# Nanobody design against ribonuclease P protein component 2

The target is archaeal ribonuclease P protein component 2: MKPMLPTLKEKKRYIVFEIISDEKISSILAKKTISDDCLKFLGELGVSRSGLMIISDQFKDNIGIVKANNKYVDEVKTALSLIKKIDNKKVIVNTIGVSGTLKKAKIKFIEKMEAK

The starting nanobody, numbered sequentially along its chain: QVQLVESGGGSVQAGGSLRLSCAASGKIFGFSAVGWFRQAPGKEREGVAALRTPGGTTYYADSVKGRFTVSLDNAKNTVYLQMNSLKPEDTALYYCAARHGYTPNLLSVEAYYYWGQGTQVTVSA

This is the structural model for those sequences.
């Protein structure tokens, strides 16, 4: 008999982040750097447990969203904050806010900044 | 909720200096850029000076270049505007503003989302 997985009811959180830089960062470069550095800081087990997923189609003007299990939000925010360079240029990765749905993340933290 | 609070305004004679401060009730270093704006009576609000928080790259309106200096003190969570060689045409209500994300145009009013209440600067002849 297979045991039930304890994570069947885990809630997801959407972490809105920005890459503070003198330059506009492409979605491809942001995804690669976040993936590589979060794997380095969290390890393979940490990435797996957190369910970390970069929502690449929401990355615009250095603002993006990652999805993670609610129990690992603080660890993911910490890993993001440890990113210090992209393409050998100094950056700061900052968490703008956290919400329980993608829709709320966009309304609360992104749409007011897309003023057009 | 983050609020921006300006201070350091006042009255000076032409040729004088003032230093404005902008402090946040939250984390000002968590913004990607901070700018100073001004609005003279009967005129539209205009960009004066701005900086990007990483690396400290600064931008100035032509009318203040060489006279005003914007700077950031991360330890004090404060952005400054040093205003030297003040002229009567610098008389205005001065605002601090902040934003997240990237834009190439940091002196545009439309680029900023968070605003202070302003501090009055009056320069007499």
């Amino acid at each position: 008999m297979k045991p039930m997985l304890p994570t069947l009811k885990e809630k997801k959180r959407y972490i809105v982040f920005e890459i503070i830089s003198d330059e506009k960062i492409s979605s491809i470069l942001a995804k690669k750097t976040i993936s590589d550095d979060c794997l380095k800081f969290l390890g393979e087990l940490g990435v797996s447990r957190s369910g970390l997923m970069i929502i690449s189609d929401q990355f615009k003007d250095n603002i993006g969203i990652v999805k993670a299990n609610n129990k690992y939000v603080d660890e993911v925010k910490t890993a993001l904050s440890l990113i210090k360079k992209i393409d050998n240029k100094k950056v700061i990765v900052n968490t703008i806010g956290v919400s329980g749905t993608l829709k709320k993340a966009k309304i609360k933290f992104i749409e007011k900044m897309e003023a057009k | 909720q983050v609020q921006l609070v300006e201070s350091g305004g006042g009255s000076v004679q032409a040729g004088g200096s003032l230093r404005l401060s902008c402090a946040a009730s939250g984390k000002i270093f968590g913004f990607s850029a901070v700018g100073w704006f001004r609005q003279a009576p009967g005129k539209e609000r205009e960009g004066v000076a701005a900086l990007r928080t990483p690396g400290g790259t600064t931008y100035y309106a032509d009318s203040v270049k060489g006279r005003f200096t914007v700077s950031l003190d991360n330890a004090k969570n404060t952005v400054y505007l040093q205003m030297n060689s003040l002229k009567p045409e610098d008389t205005a209500l001065y605002y601090c503003a902040a934003r997240h994300g990237y834009t190439p145009n940091l002196l545009s009013v439309e680029a900023y989302y968070y605003w202070g209440q302003g501090t009055q600067v009056t320069v007499s002849a």

All structures and binding outcomes here are computed predictions, and none has been measured in an experiment.

## 1. S32N and R52L

The first variant changes S32 in the binder's CDR1, which rests against target I20, and R52 in CDR2, which lies against target D22. The predicted effect is strongly negative, so the starting sequence remains the working design. The variant cannot be placed reliably on the target. Leucine may give up a favorable charge beside D22, or asparagine may fit poorly against I20, but the two cannot be separated.

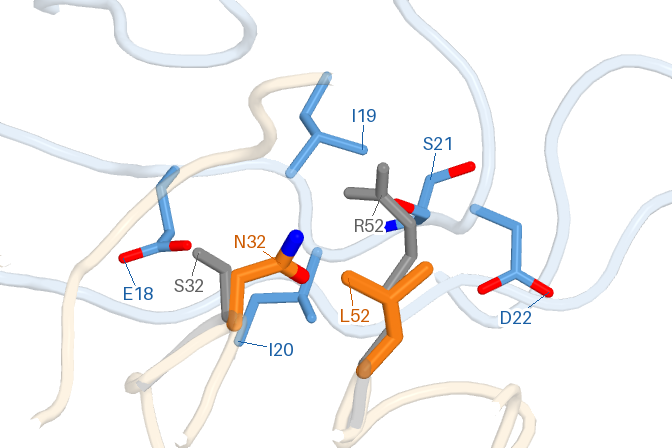
S32N and R52L on the earlier pose near target E18, I20 and D22, with old side chains in gray, new ones in orange and target residues in blue. These views use one predicted model apiece and draw its polar contacts as dashes; the text follows the consensus of the predictions, so the two can differ.

## 2. Y102R and Y114R

Two CDR3 tyrosines become arginine. Y102 sits among target E23, K24, D61 and N62, with a backbone-to-backbone hydrogen bond to D61, while Y114 hydrogen-bonds to target K112. The pair has a large negative predicted effect and is discarded. No dependable binding arrangement emerges. Each substitution trades a ring for a flexible positive side chain near a target lysine, so either could be responsible.

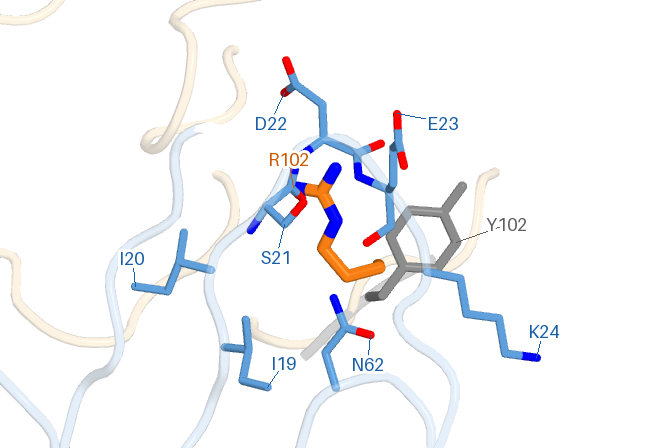
Y102R on the earlier pose, beside target E23, K24 and N62.

## 3. P54L

P54 in CDR2 touches target I20 and S21. With leucine in its place, the predicted effect is strongly positive, and this variant becomes the working design. L54 keeps I20, leaves S21 and reaches target K90, V91 and I92. Its longer, branched side chain probably covers a hydrophobic patch that the compact proline ring only borders.

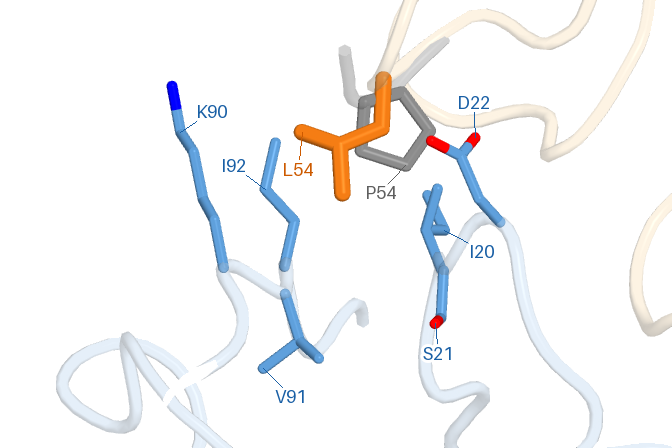
P54L with target I20, S21, K90, V91 and I92.

## 4. L54W

Tryptophan replaces the leucine that spans target I20, K90, V91 and I92. Here the predicted effect is negative, and L54 stays. W54 still meets K90 and I92 but loses I20 and V91. Shape seems to matter more than sheer hydrophobic area, with a broad, rigid ring following this surface less closely than leucine.

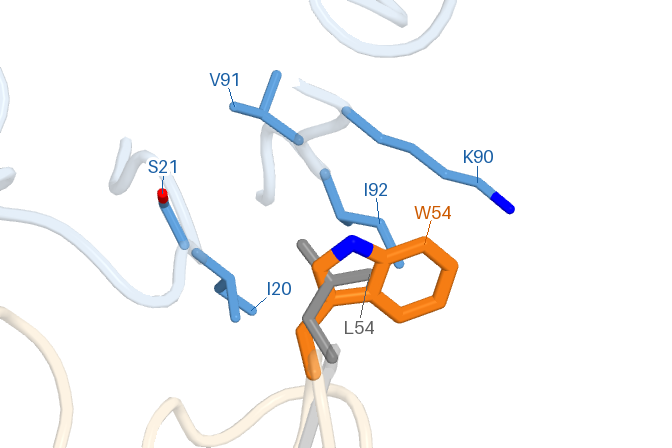
L54W with target I20, K90, V91 and I92.

## 5. G30S and S32I

Both substitutions fall in CDR1, where the backbone of G30 hydrogen-bonds to target N94 and S32 touches target I20. Their combined predicted effect is negative, and neither is kept. I32 still contacts I20, but S30 loses the hydrogen bond and only grazes target E18, I20 and N94. Glycine may permit a backbone shape that the bond requires, although the bulkier isoleucine could also displace the loop.

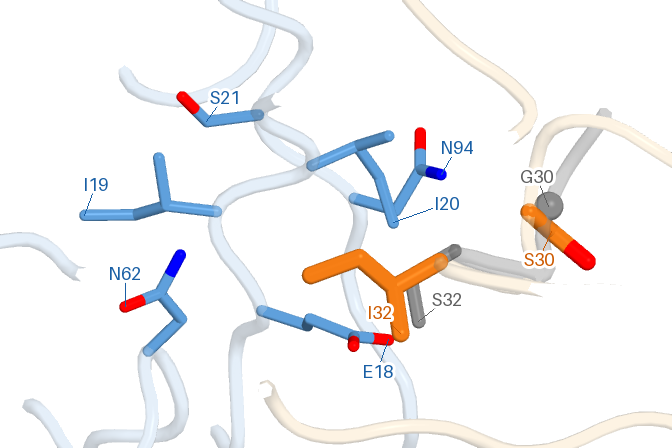
G30S and S32I near target E18, I20 and N94.

## 6. Y113L

The binder's Y113, late in CDR3, leans against the target's M113. Changing it to leucine is neutral in predicted effect, so the working design keeps tyrosine. L113 contacts target K112 instead. One nonpolar contact apparently substitutes for another, suggesting that this position does not need an aromatic ring.

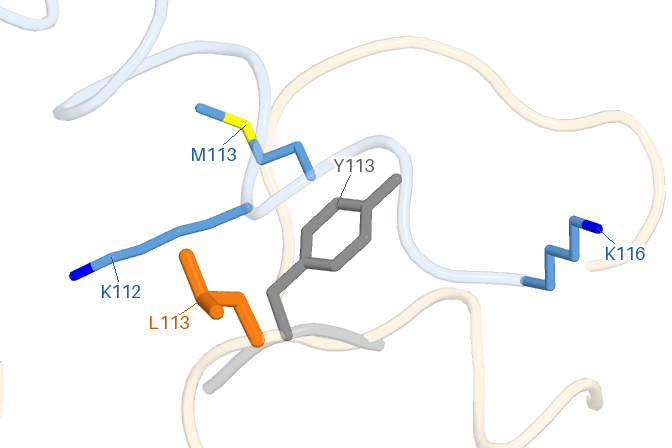
Binder Y113L beside target K112, M113 and K116.

## 7. Y102R

This variant makes Y102R alone, at the residue that meets target E23, K24, D61 and N62 and bonds to the D61 backbone. The predicted effect is sharply negative, and Y102 is retained. The model finds no convincing placement, so this substitution is damaging even without Y114R. Nearby acidic residues might seem to suit arginine, but charge apparently cannot make up for the fit of tyrosine.

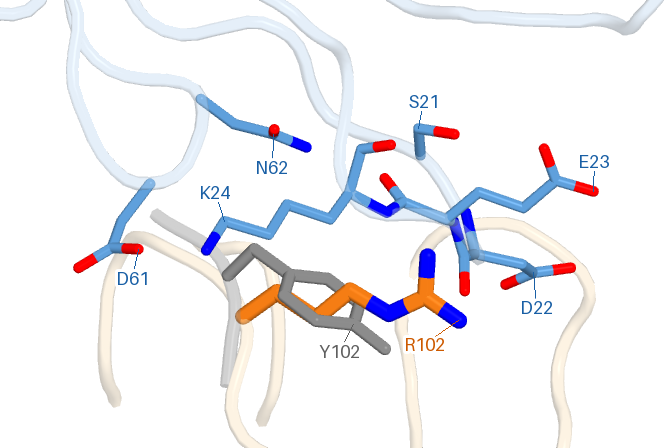
Y102R on the earlier pose, among target E23, K24, D61 and N62.

## 8. R52W and H100Y

R52 in CDR2 contacts target D22. H100 in CDR3 hydrogen-bonds to target E18 and lies against E18, I96 and M113. Together the substitutions give a positive predicted effect, and both enter the working design. W52 stays against D22, so a positive charge is not essential there. Y100 keeps all three neighbors but lacks the hydrogen bond. Larger rings may bury more surface, particularly over target I96 and M113, though neither substitution can be credited alone.

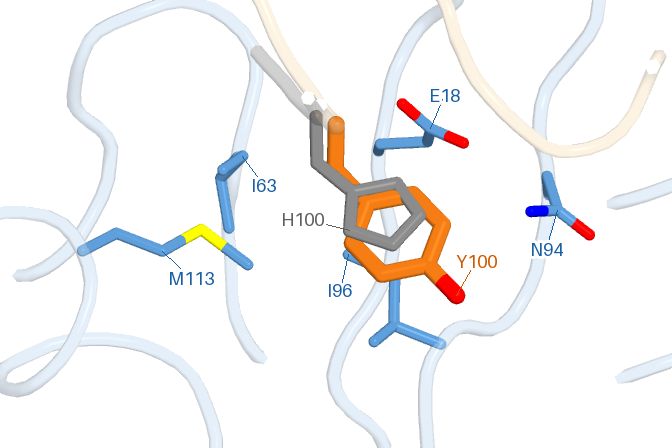
H100Y with target E18, I96 and M113.

## 9. Y100F and E110G

In CDR3, Y100 covers target E18, I96 and M113, while E110 only brushes target K116. The predicted effect of changing both is negligible, and the working design stands. F100 makes the same contacts as tyrosine, and G110 remains at the fringe near K116. Unless the substitutions offset each other, position 100 relies on its ring and gains little from the hydroxyl.

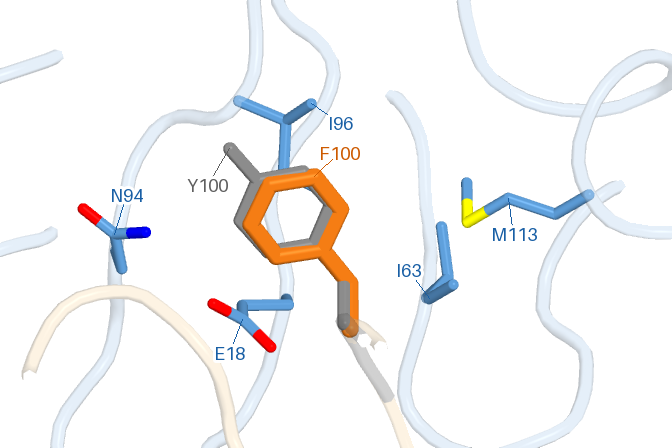
Y100F with target E18, I96 and M113.

## 10. Y102F

Y102 now touches target D22 as well as E23, K24, D61 and N62, and retains its backbone bond to D61. Phenylalanine removes only its hydroxyl. The predicted effect is heavily negative, and the substitution is dropped. The complex no longer has a reliable arrangement. The hydroxyl may suit these polar surroundings, but the contacts do not explain so large a loss, since the known hydrogen bond uses backbone atoms.

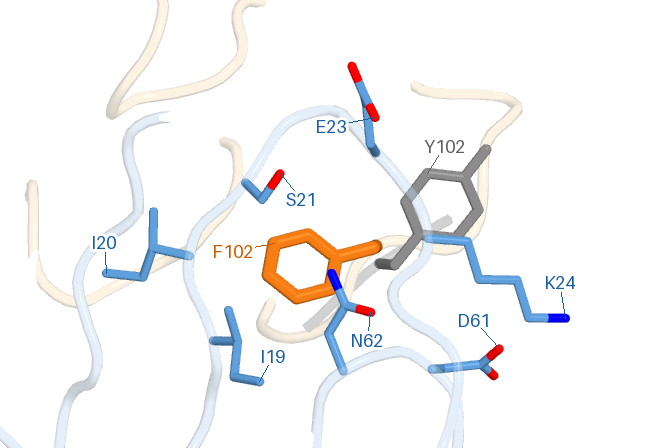
Y102F on the earlier pose, among target E23, K24, D61 and N62.

## 11. T57G and Y113P

T57 in CDR2 makes only faint contact with target D22. The binder's Y113 rests on the target's M113 and, in the working design, hydrogen-bonds to its backbone. This pair has a positive predicted effect and is carried forward. G57 has no consistent target contact, while P113 loses the hydrogen bond but meets target K112 and M113. Binder R99 and Y114 also gain contact with M113. Proline may hold CDR3 in a shape that gathers these residues around the target helix, though T57G could contribute too.

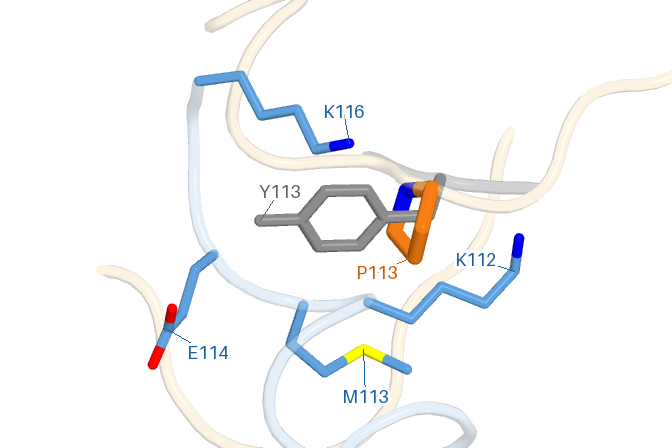
Binder Y113P beside target K112, M113 and K116.

## 12. E110D

E110 in CDR3 lies just within reach of target A115. Shortening it to aspartate has essentially no predicted effect, so E110 stays. D110 skims target A115 and K116. The charge is conserved, and the position is probably too peripheral for side-chain length to matter.

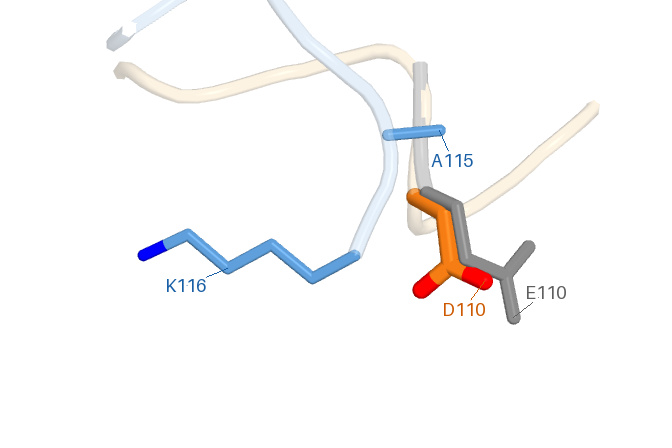
E110D near target A115 and K116.

## 13. W52H

Histidine takes the place of the CDR2 tryptophan that lies against target D22. The predicted effect is neutral, leaving W52 in the working design. H52 keeps the D22 contact, and binder S32 gains a hydrogen bond to target E18. The smaller ring may be sufficient here, or the new bond may compensate for lost surface.

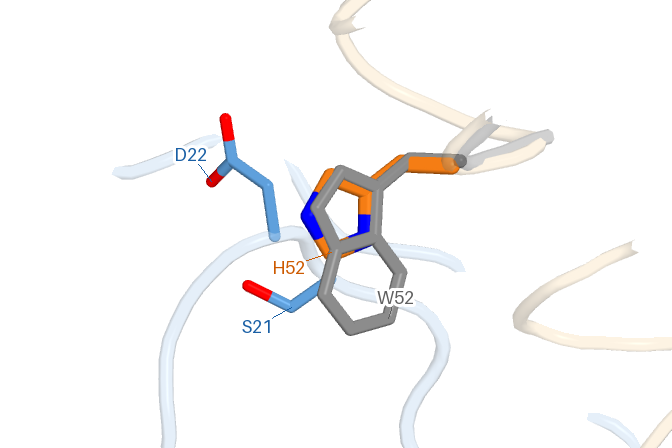
W52H beside target S21 and D22.

## 14. Y102F and P113S

This variant alters two CDR3 sites: Y102, set against target D22, E23, K24, D61 and N62, and P113, against target K112 and M113. A large negative predicted effect follows, and both substitutions are rejected. The binder's position on the target becomes uncertain. Y102F does this by itself, so little can be learned about serine at 113.

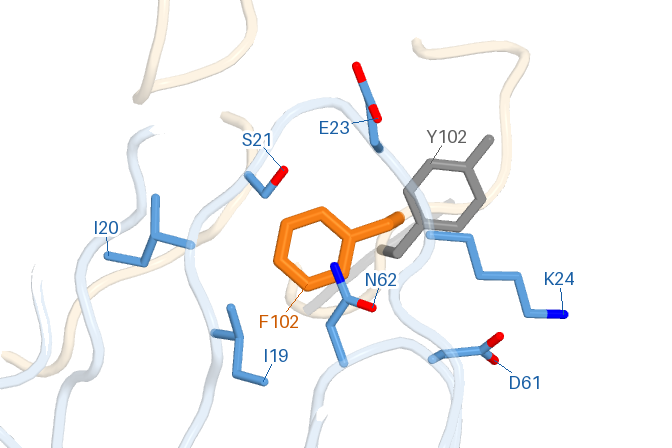
Y102F on the earlier pose, near target E23, K24, D61 and N62.

## 15. Y102H

Histidine puts a smaller, polar ring in place of Y102, between the target's D22 to K24 loop and its D61 and N62. The predicted effect is strongly negative, and tyrosine remains. No trustworthy complex is modelled. Ring character and polarity together are apparently insufficient, so the site may need the particular reach and shape of tyrosine.

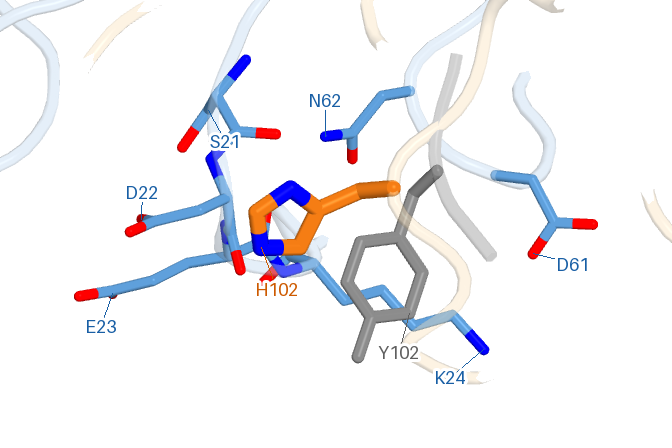
Y102H on the earlier pose, among target D22, E23, K24, D61 and N62.

## 16. G101L and Y102D

These CDR3 neighbors both make backbone hydrogen bonds, G101 to target E18 and Y102 to target D61, and the Y102 ring lies along the target's D22 to K24 loop. For the pair, the predicted effect is severely negative, so the working design is unchanged. The variant finds no well-defined position. Aspartate removes the ring and adds negative charge near target D22, E23 and D61, while leucine may crowd the turn. Their shares cannot be separated.

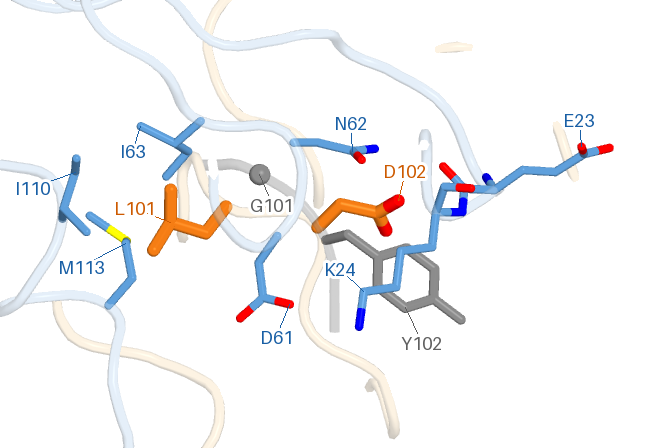
G101L and Y102D on the earlier pose, near target E23, K24, D61, N62 and I63.

## 17. F29L and Y102F

F29 in CDR1 lightly touches target I20, and Y102 contacts target D22, E23, K24, D61 and N62. The variant's predicted effect is strongly negative, and it is set aside. Its placement is unreliable, as with Y102F alone. F29L does not rescue that loss, and its own effect remains unknown.

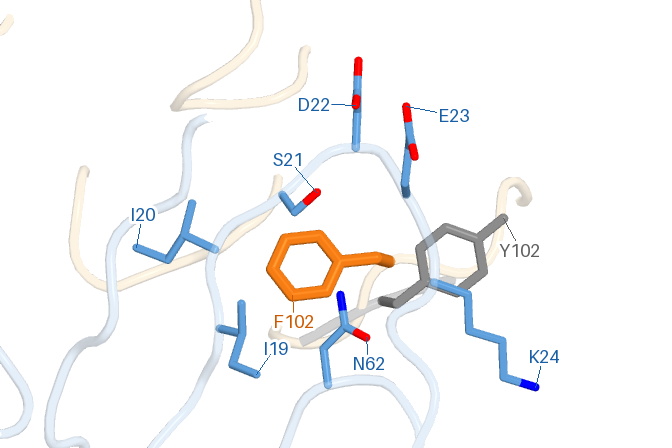
Y102F on the earlier pose, near target D22, E23, K24 and N62.

## Final design

The best design is variant 11, which carries R52W, P54L, T57G, H100Y and Y113P. Its interface is modelled with confidence, and its predicted binding is far better than that of the starting nanobody.

Its sequence: QVQLVESGGGSVQAGGSLRLSCAASGKIFGFSAVGWFRQAPGKEREGVAALWTLGGGTYYADSVKGRFTVSLDNAKNTVYLQMNSLKPEDTALYYCAARYGYTPNLLSVEAYPYWGQGTQVTVSA

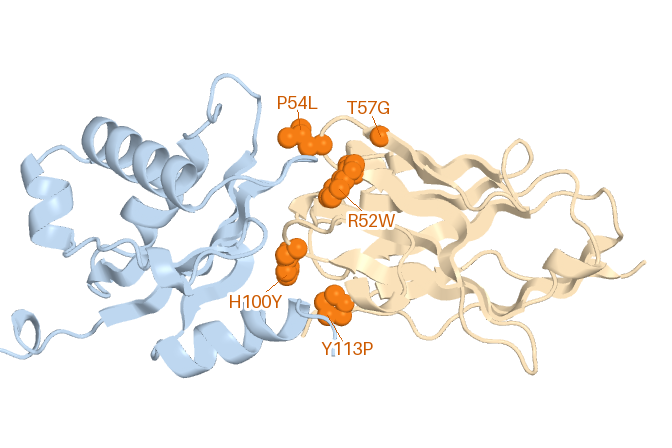
The whole final complex, with the target in pale blue, the binder in pale orange and side chains that differ from the start as orange spheres.

## What the target wants from a binder

The predictions favor tyrosine at binder position 102 above all, lying against target D22, E23, K24, D61 and N62 with a backbone bond to D61. Arginine, phenylalanine and histidine are each very damaging there. Glycines 30 and 101 supply backbone bonds to target N94 and E18 and seem best preserved, although each is changed only alongside another residue.

The clearest predicted gain comes from leucine at 54, over target I20, K90, V91 and I92, where proline appears too short and tryptophan too bulky. Tyrosine or phenylalanine suits position 100, over target E18, I96 and M113, and tryptophan or histidine suits position 52, beside target D22. Proline at 113, introduced together with glycine at 57, joins binder R99 and Y114 around the target helix bearing K112 and M113. Position 110 appears to matter little.

Overall, the predictions favor well-fitted nonpolar and aromatic side chains around preserved backbone hydrogen bonds. They argue against oversizing position 54, enlarging CDR1 positions 30 and 32 together, and replacing Y102, even with a close chemical relative.